# Mutating a minibinder against a 20S proteasome chaperone domain

The target is a 20S proteasome chaperone domain-containing protein from Sordariomyceta.

Target sequence: MANSTIALSQSELDVVRPIELSFALPRSYGTRIYLRLTIRAKFILLFLTTAQDGDSVAASLGSFVFALPDHLNPGQSISTPLYIDKPSLDFSSRLAKFLARKYGKAVYVGNSISFASTGMGGTVEEELEGFKKVVDVVTHHLNHEQK

Starting binder sequence: DEEKEEFIELLEETIDFFEKLKDGSEEVKVILKTLKIVKKFYKQGNSEYVELFLEGVEEFFAFPVEKNSLGIDDEEALEEAEKYLKKLEKLLNK

Folding the sequences together gives this model.
């Protein structure tokens, strides 16, 4: 006889479905970053793109990067690009390696964020600010899911 | 042994199938690259990485970034792609 009633199915929240959210691209008017975060037992999968507020979200993959924690050097990580779109490679690689180090999991990142709509069209400072915002948002959700 | 040969043969058939898809979508390229990585780790005997990368391919195939982004418009081709990936998973898990 199955004892599996209501309580058992609700204990699997950490692998149920992707988290989908959006937030404003820093220093841009009307452009939002759209994020899909998938958490599985063995890996984290993160997709990032931008779209104008009010437009449908249609995005290329951007650079898609896989990263692992380095078991021999726990404060470090290694990465392998699976698809390269040169303008976004550095962003995707840095993000994947950071999350892999921080959470001790394999991480996939696909990123097609465009900084073209920022005030100065995507300077190093504008891209860094965007990167920090993405990190803040992603880590906020990852930390709350671990609780 | 026989199970290792069967997996490698199926994996090579799967790679060939995806290489022949005409669109060359970004997503198909990711799947191809990842399957080649699976082949490398399988030949090295690294079953942990084989499982990790193959599960990643399954998740990526099931939930692509955007609508129809896989670029497989032919329903028969899409069904065949899914069939290859499921067979690989089944052979890996016995």
């Amino acid at each position: 006889m199955a004892n599996s009633t209501i309580a058992l199915s609700q204990s699997e929240l950490d692998v149920v479905r992707p988290i989908e959210l959006s937030f404003a691209l820093p220093r841009s008017y009307g452009t939002r970053i759209y994020l899909r975060l998938t958490i599985r037992a063995k890996f984290i999968l993160l997709f990032l793109t931008t779209a104008q507020d009010g437009d449908s979200v249609a995005a290329s993959l951007g650079s898609f990067v896989f990263a692992l924690p380095d078991h021999l050097n726990p404060g470090q990580s290694i990465s392998t690009p699976l698809y390269i779109d040169k303008p976004s490679l550095d962003f995707s690689s840095r993000l994947a390696k950071f999350l892999a180090r921080k959470y001790g999991k394999a991480v996939y990142v696909g990123n097609s964020i465009s900084f073209a709509s920022t005030g100065m069209g995507g300077t190093v400072e504008e891209e860094l600010e965007g990167f920090k915002k993405v990190v803040d948002v992603v880590t906020h959700h990852l930390n709350h899911e671990q609780k | 042994d026989e199970e290792k040969e069967e997996f490698i043969e199926l994996l090579e058939e799967t790679i060939d199938f995806f290489e022949k898809l005409k669109d060359g979508s970004e997503e198909v390229k990711v799947i191809l690259k990842t399957l080649k990585i699976v082949k490398k780790f399988y030949k090295q005997g690294n079953s942990e990485y084989v499982e990790l990368f193959l599960e990643g391919v399954e998740e990526f195939f099931a939930f692509p970034v955007e609508k129809n982004s896989l670029g497989i418009d032919d329903e028969e081709a899409l069904e065949e792609a899914e069939k290859y990936l499921k067979k690989l998973e089944k052979l890996l898990n016995k």

All structures and outcomes here are computed, and none has been confirmed by experiment.

## Step 1: F63Y

F63Y is computed to be favorable relative to the starting design. In the binder's third helix, Phe63 only grazes the target's Arg36 and Phe47, whereas Tyr63 packs against both. A ring with a polar hydroxyl plausibly suits this partly charged, partly aromatic spot. Binder Glu55 also gains contact with target Phe43, and binder Glu66 forms a salt bridge with target Arg36, though it comes close to the like-charged target Glu20. This becomes the best design so far.

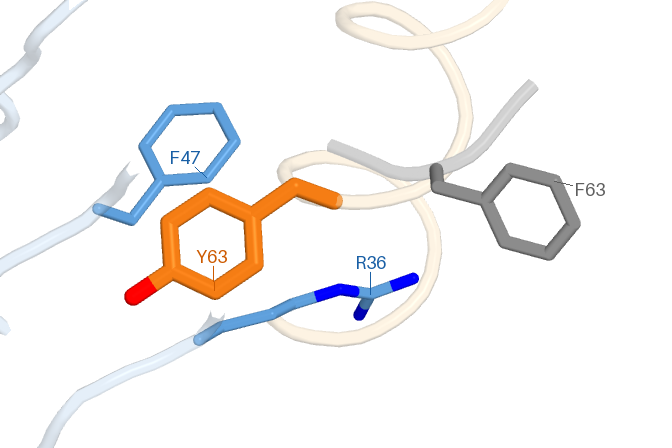
F63Y beside target Arg36 and Phe47, with the old side chain gray, the new one orange and target residues blue. These views use one predicted model apiece and draw its polar contacts as dashes; the text counts only contacts that most of the models share.

## Step 2: G56M + Y63M

Against the best design so far, G56M + Y63M is computed to be unfavorable. Gly56, in the third helix, scarcely reaches the target's Phe43 and Tyr108, while Met56 packs on its Phe64 and Tyr108. However, Met63 keeps only target Phe47, giving up Arg36, and binder Phe60 loses target Leu61. These losses may outweigh the added packing, and neither mutation is kept.

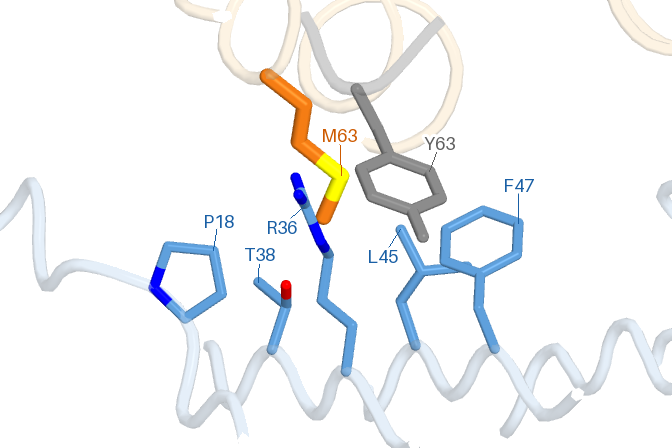
Y63M near target Pro18, Arg36, Thr38, Leu45 and Phe47, with the old binder laid onto the new pose.

## Step 3: K33P + E59Y

The pair K33P + E59Y is computed to be strongly unfavorable, and the binder can no longer be placed with confidence. Lys33, in the second helix, had hydrogen-bonded to the backbone of target Pro81 and packed on Leu82. Glu59, in the third, had paired with target Arg40 and touched Phe43. Proline tends to break helices and tyrosine lacks the negative charge, so either could be responsible. Both are discarded.

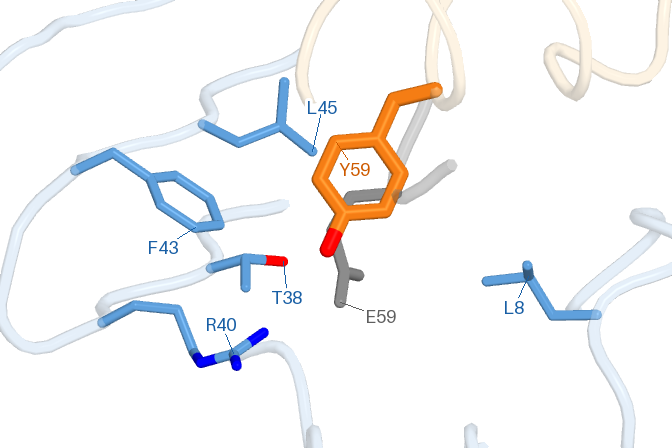
E59Y among target Leu8, Thr38, Arg40, Phe43 and Leu45.

## Step 4: S69A

S69A is computed to be unfavorable and is dropped. Neither serine nor alanine at this binder loop position makes lasting contact with the target, so the contacts offer no explanation.

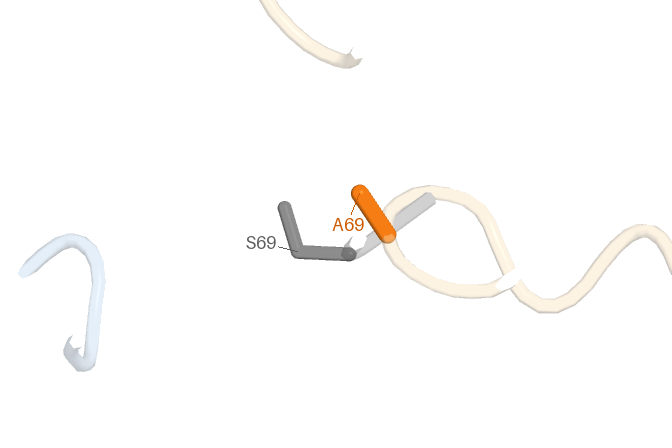
S69A, with no target residue close enough to be drawn.

## Step 5: I37V + E55H

Together, I37V + E55H are computed to be highly unfavorable, leaving the binding mode uncertain. Ile37, in the second helix, had only brushed target Leu82. Glu55, in the third, had formed a salt bridge with target Lys42 and packed on Phe43. Losing that charge is a plausible cause, but the valine's share is unknown. Neither is retained.

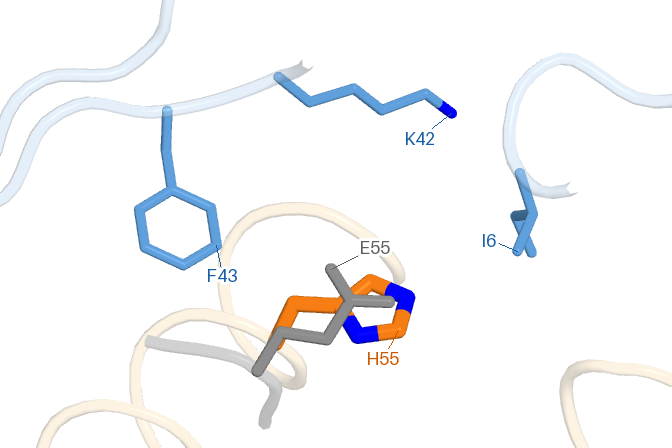
E55H beside target Ile6, Lys42 and Phe43.

## Step 6: V30Y

On its own, V30Y is computed to be very unfavorable, with no reliable placement of the binder. Val30 projects from the second helix against the target's Phe64 and Tyr83. A compact hydrophobic group fits against these rings, and tyrosine is probably too large for the space. Valine stays.

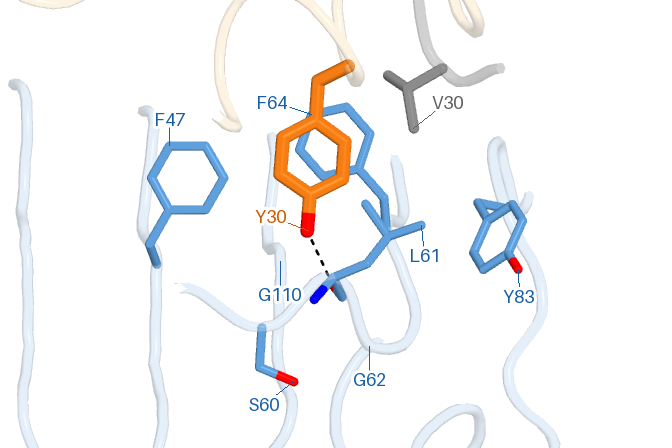
V30Y surrounded by target Phe47, Ser60, Leu61, Gly62, Phe64, Tyr83 and Gly110.

## Step 7: E59W + F60L

E59W + F60L is computed to be markedly unfavorable. In the third helix, Trp59 spreads over the target's Val15, Pro18, Thr38, Arg40, Phe43 and Leu45, but cannot reproduce glutamate's salt bridge to Arg40. Leu60 keeps only target Phe47, where phenylalanine also reached Leu61 and Phe64.

The binder shifts, and its Tyr63 loses target Arg36 and Phe47. New contacts, including a salt bridge from binder Glu55 to target Arg40, apparently do not compensate. A side chain can thus touch more of the target while the design as a whole suffers. The pair is set aside.

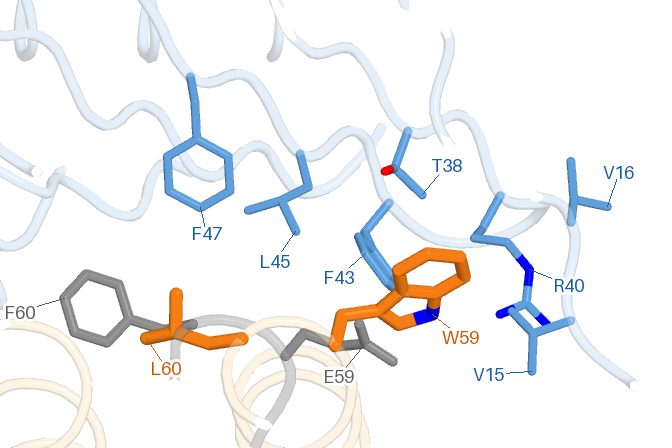
E59W + F60L with target Val15, Val16, Thr38, Arg40, Phe43, Leu45 and Phe47.

## Step 8: L52F + A62H

The combination L52F + A62H, both in the third helix, is computed to be strongly unfavorable. Like leucine, Phe52 packs on target Lys42 and Ala106 and makes a backbone hydrogen bond to Tyr108, and it also reaches Leu68. His62 loses alanine's faint contact with target Arg36. Such modest changes do not account for so large a drop, and neither mutation is carried forward.

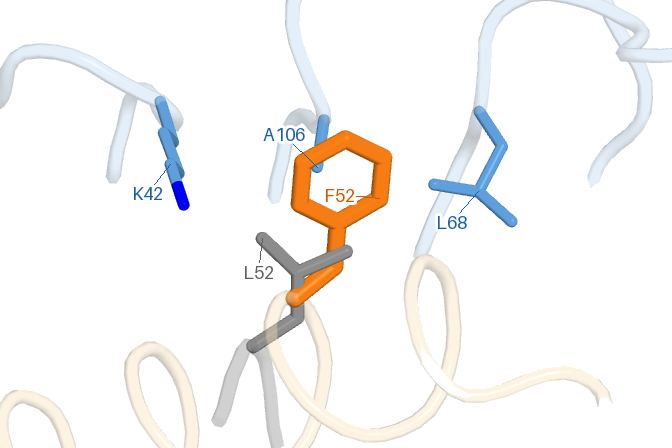
L52F next to target Lys42, Leu68 and Ala106.

## Step 9: E55I + Y63Q

E55I + Y63Q is computed to be highly unfavorable, and no dependable complex emerges. Isoleucine removes the charge that binder Glu55 offered to target Lys42, while glutamine removes the ring that lay against target Arg36 and Phe47. Either loss could unsettle the third helix's hold on the target. Both are rejected.

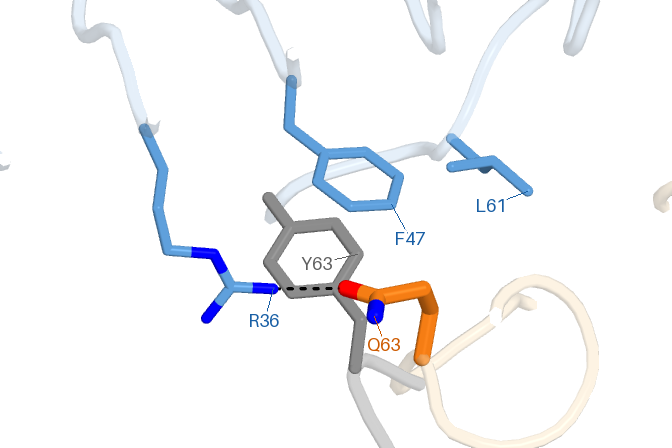
Y63Q beside target Arg36, Phe47 and Leu61.

## Step 10: E55V + Y63M

At the same two positions, E55V + Y63M is also computed to be highly unfavorable, with the binder's position unresolved. Valine cannot form the salt bridge to target Lys42, and methionine lacks tyrosine's flat face. Met63 appeared with a smaller penalty in step 2, which casts suspicion on Val55, although the accompanying mutations differ. Glu55 and Tyr63 remain.

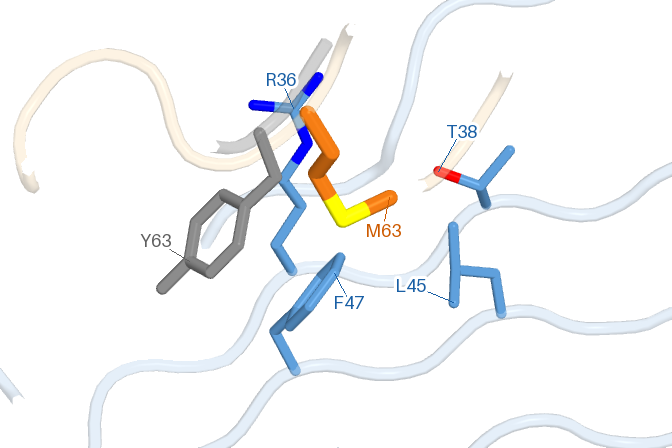
Y63M near target Arg36, Thr38, Leu45 and Phe47, with the variant laid onto the earlier design's pose.

## Step 11: G56Q + F60W

The effect of G56Q + F60W is computed to be very unfavorable, and the modelled arrangement becomes unreliable. Binder Gly56 had lain close to target Phe43 and Tyr108, and binder Phe60 had packed on target Phe47, Leu61 and Phe64. Both mutations add bulk one helical turn apart, which may keep the helix from settling against the target. Neither is kept.

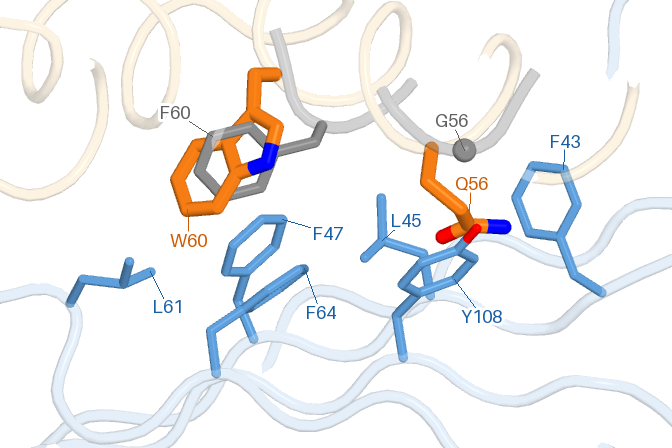
G56Q + F60W with target Phe43, Leu45, Phe47, Leu61, Phe64 and Tyr108, the variant laid onto the earlier design's pose.

## Step 12: F53P + K67N

F53P + K67N is computed to be strongly unfavorable, again without a trustworthy binding mode. Binder Phe53 had packed on target Phe66, and binder Lys67 had hydrogen-bonded to the backbone of target Ala59. Proline removes an aromatic contact and may distort the third helix, while asparagine may be too short for the hydrogen bond. The pair is abandoned.

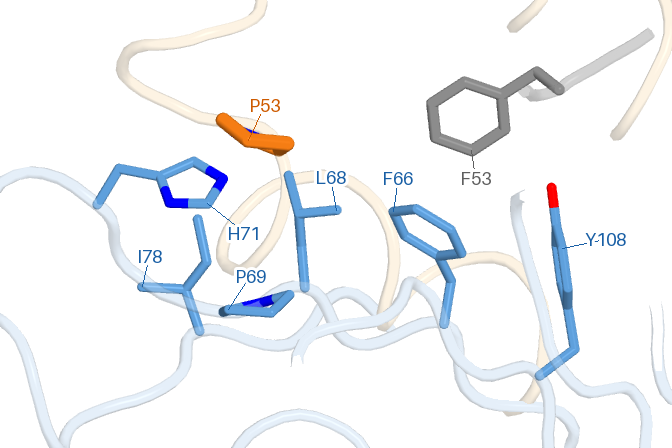
F53P near target Phe66, Leu68, Pro69, His71, Ile78 and Tyr108, with the variant laid onto the earlier design's pose.

## Step 13: L52I + P64W

L52I + P64W is computed to be strongly favorable. In the third helix, Ile52 keeps leucine's contacts with target Lys42 and Ala106 and the backbone hydrogen bond to Tyr108, and adds packing on Phe43, Phe66 and Tyr108. Pro64 had no persistent contact in the best design so far, whereas Trp64 covers the target's Phe47, Ala59, Ser60 and Leu61. Both plausibly bury more hydrophobic surface, and removing proline may also steady the helix, but the credit cannot be divided.

Elsewhere, binder Glu51 gains packing on target Lys42, and binder Lys67 on target Ala59. Binder Glu26 loses its hydrogen bond and packing with target Leu61, and binder Lys29 loses target Tyr83. Both mutations enter the best design so far.

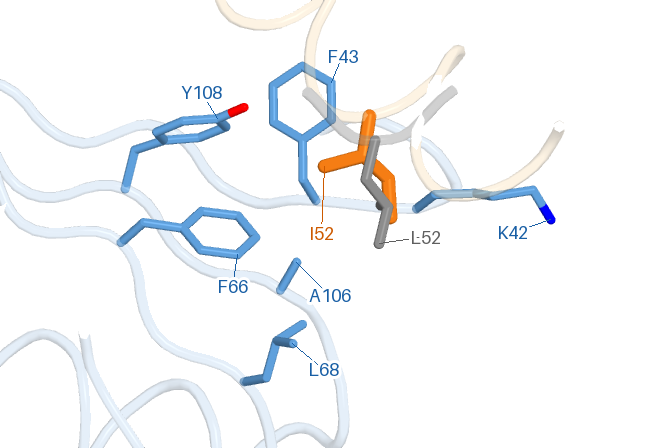
L52I among target Lys42, Phe43, Phe66, Leu68, Ala106 and Tyr108.

## Step 14: I52E

Compared with that design, I52E is computed to be very unfavorable. Glu52 retains the backbone hydrogen bond to target Tyr108 and the packing on Lys42, but loses packing on Phe43, Phe66, Ala106 and Tyr108. Despite the nearby positive charge, this site appears to need a hydrophobic side chain. Isoleucine stays.

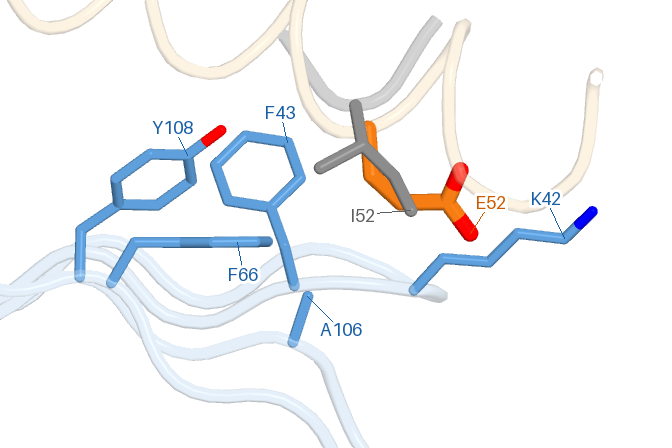
I52E among target Lys42, Phe43, Phe66, Ala106 and Tyr108.

## Step 15: D1S + E26K

The pair D1S + E26K is computed to be favorable. Position 1, at the binder's N-terminus, stays clear of the target with either residue. In the second helix, Glu26 packed only on target Tyr83, while Lys26 also reaches Leu61, perhaps through its longer hydrocarbon stem. That makes lysine the likelier contributor, though it is not tested alone. Both join the best design so far.

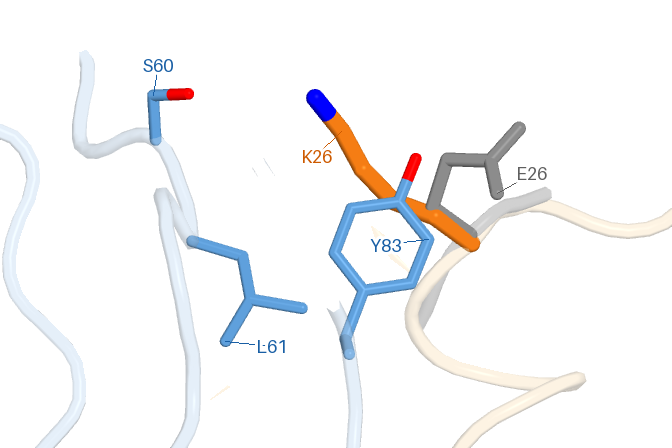
E26K beside target Ser60, Leu61 and Tyr83.

## Step 16: S25T + L85I

S25T + L85I is computed to be essentially neutral. Binder position 25 lies in a loop and position 85 in the fourth helix, and neither holds a contact with the target before or after. These conservative mutations seem tolerated but are not adopted.

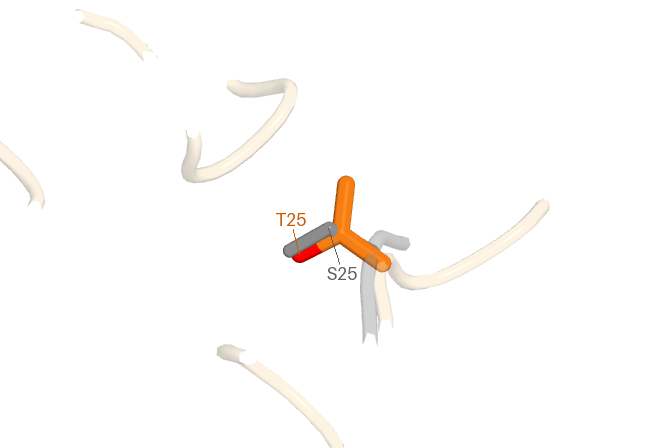
S25T, with no target residue near enough to be drawn.

## Step 17: E59D

E59D is computed to make little difference. The shorter Asp59 preserves the salt bridge to target Arg40 while giving up packing on Thr38 and Phe43. This suggests that the charge matters more here than the packing does. Glu59 is retained.

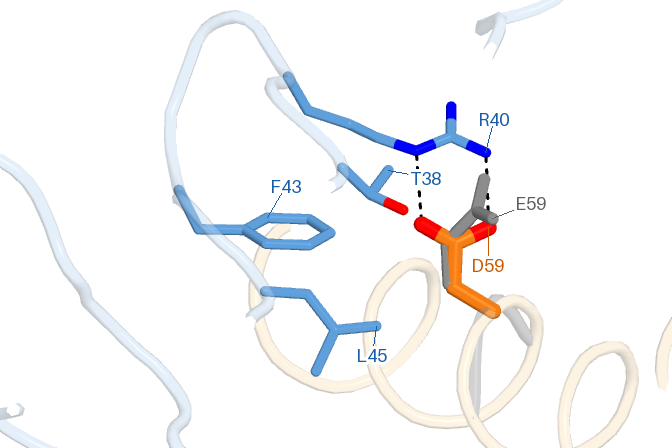
E59D with target Thr38, Arg40, Phe43 and Leu45.

## The final design

The best design overall comes from step 15 and carries D1S + E26K + L52I + F63Y + P64W. It is computed to be far more favorable than the starting design, and its interface is predicted with confidence.

Final binder sequence: SEEKEEFIELLEETIDFFEKLKDGSKEVKVILKTLKIVKKFYKQGNSEYVEIFLEGVEEFFAYWVEKNSLGIDDEEALEEAEKYLKKLEKLLNK

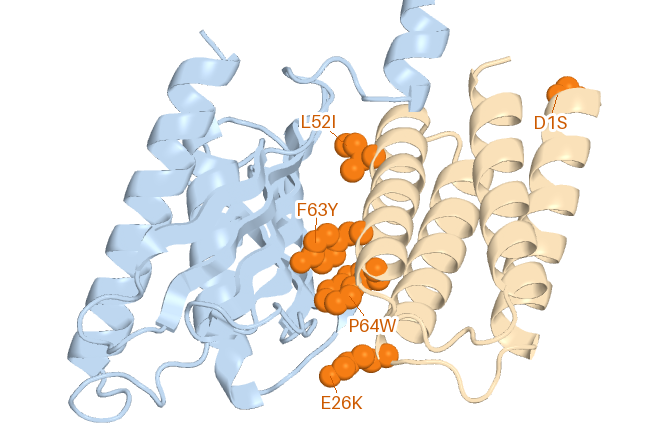
The whole final complex, with the target pale blue, the binder pale orange and the side chains that differ from the start as orange spheres.

## What this target wants from a binder

The predictions favor a helix that lays hydrophobic side chains across the target's strands. Binder Ile52 sits against target Lys42, Phe66 and Ala106, with binder Phe53 also on Phe66 and binder Tyr49 on target Leu68. Farther along, binder Phe60, Tyr63 and Trp64 all meet target Phe47, with Tyr63 extending to Arg36 and Trp64 covering the target's Ala59 to Leu61 loop. The second helix contributes a compact Val30 against target Phe64 and Tyr83, flanked by the long side chains of Lys26 and Lys33.

Acidic residues appear to suit the target's basic ones. Binder position 59 accepts glutamate or aspartate opposite target Arg40, and binder Glu66 pairs with target Arg36. Glu55 also seems worth keeping, although it is only ever replaced in paired mutations, and in the final design it packs on target Phe43 without the earlier salt bridge.

The clearest things to avoid are a negative charge at binder position 52 and a large ring at 30, and the loop's Ser69 is preferred to alanine for reasons that remain unclear. Less certainly, since the evidence comes from pairs, the predictions disfavor new prolines in the contacting helices, added bulk at 56, replacing Phe60, aromatic residues at 59 and loss of the ring at 63.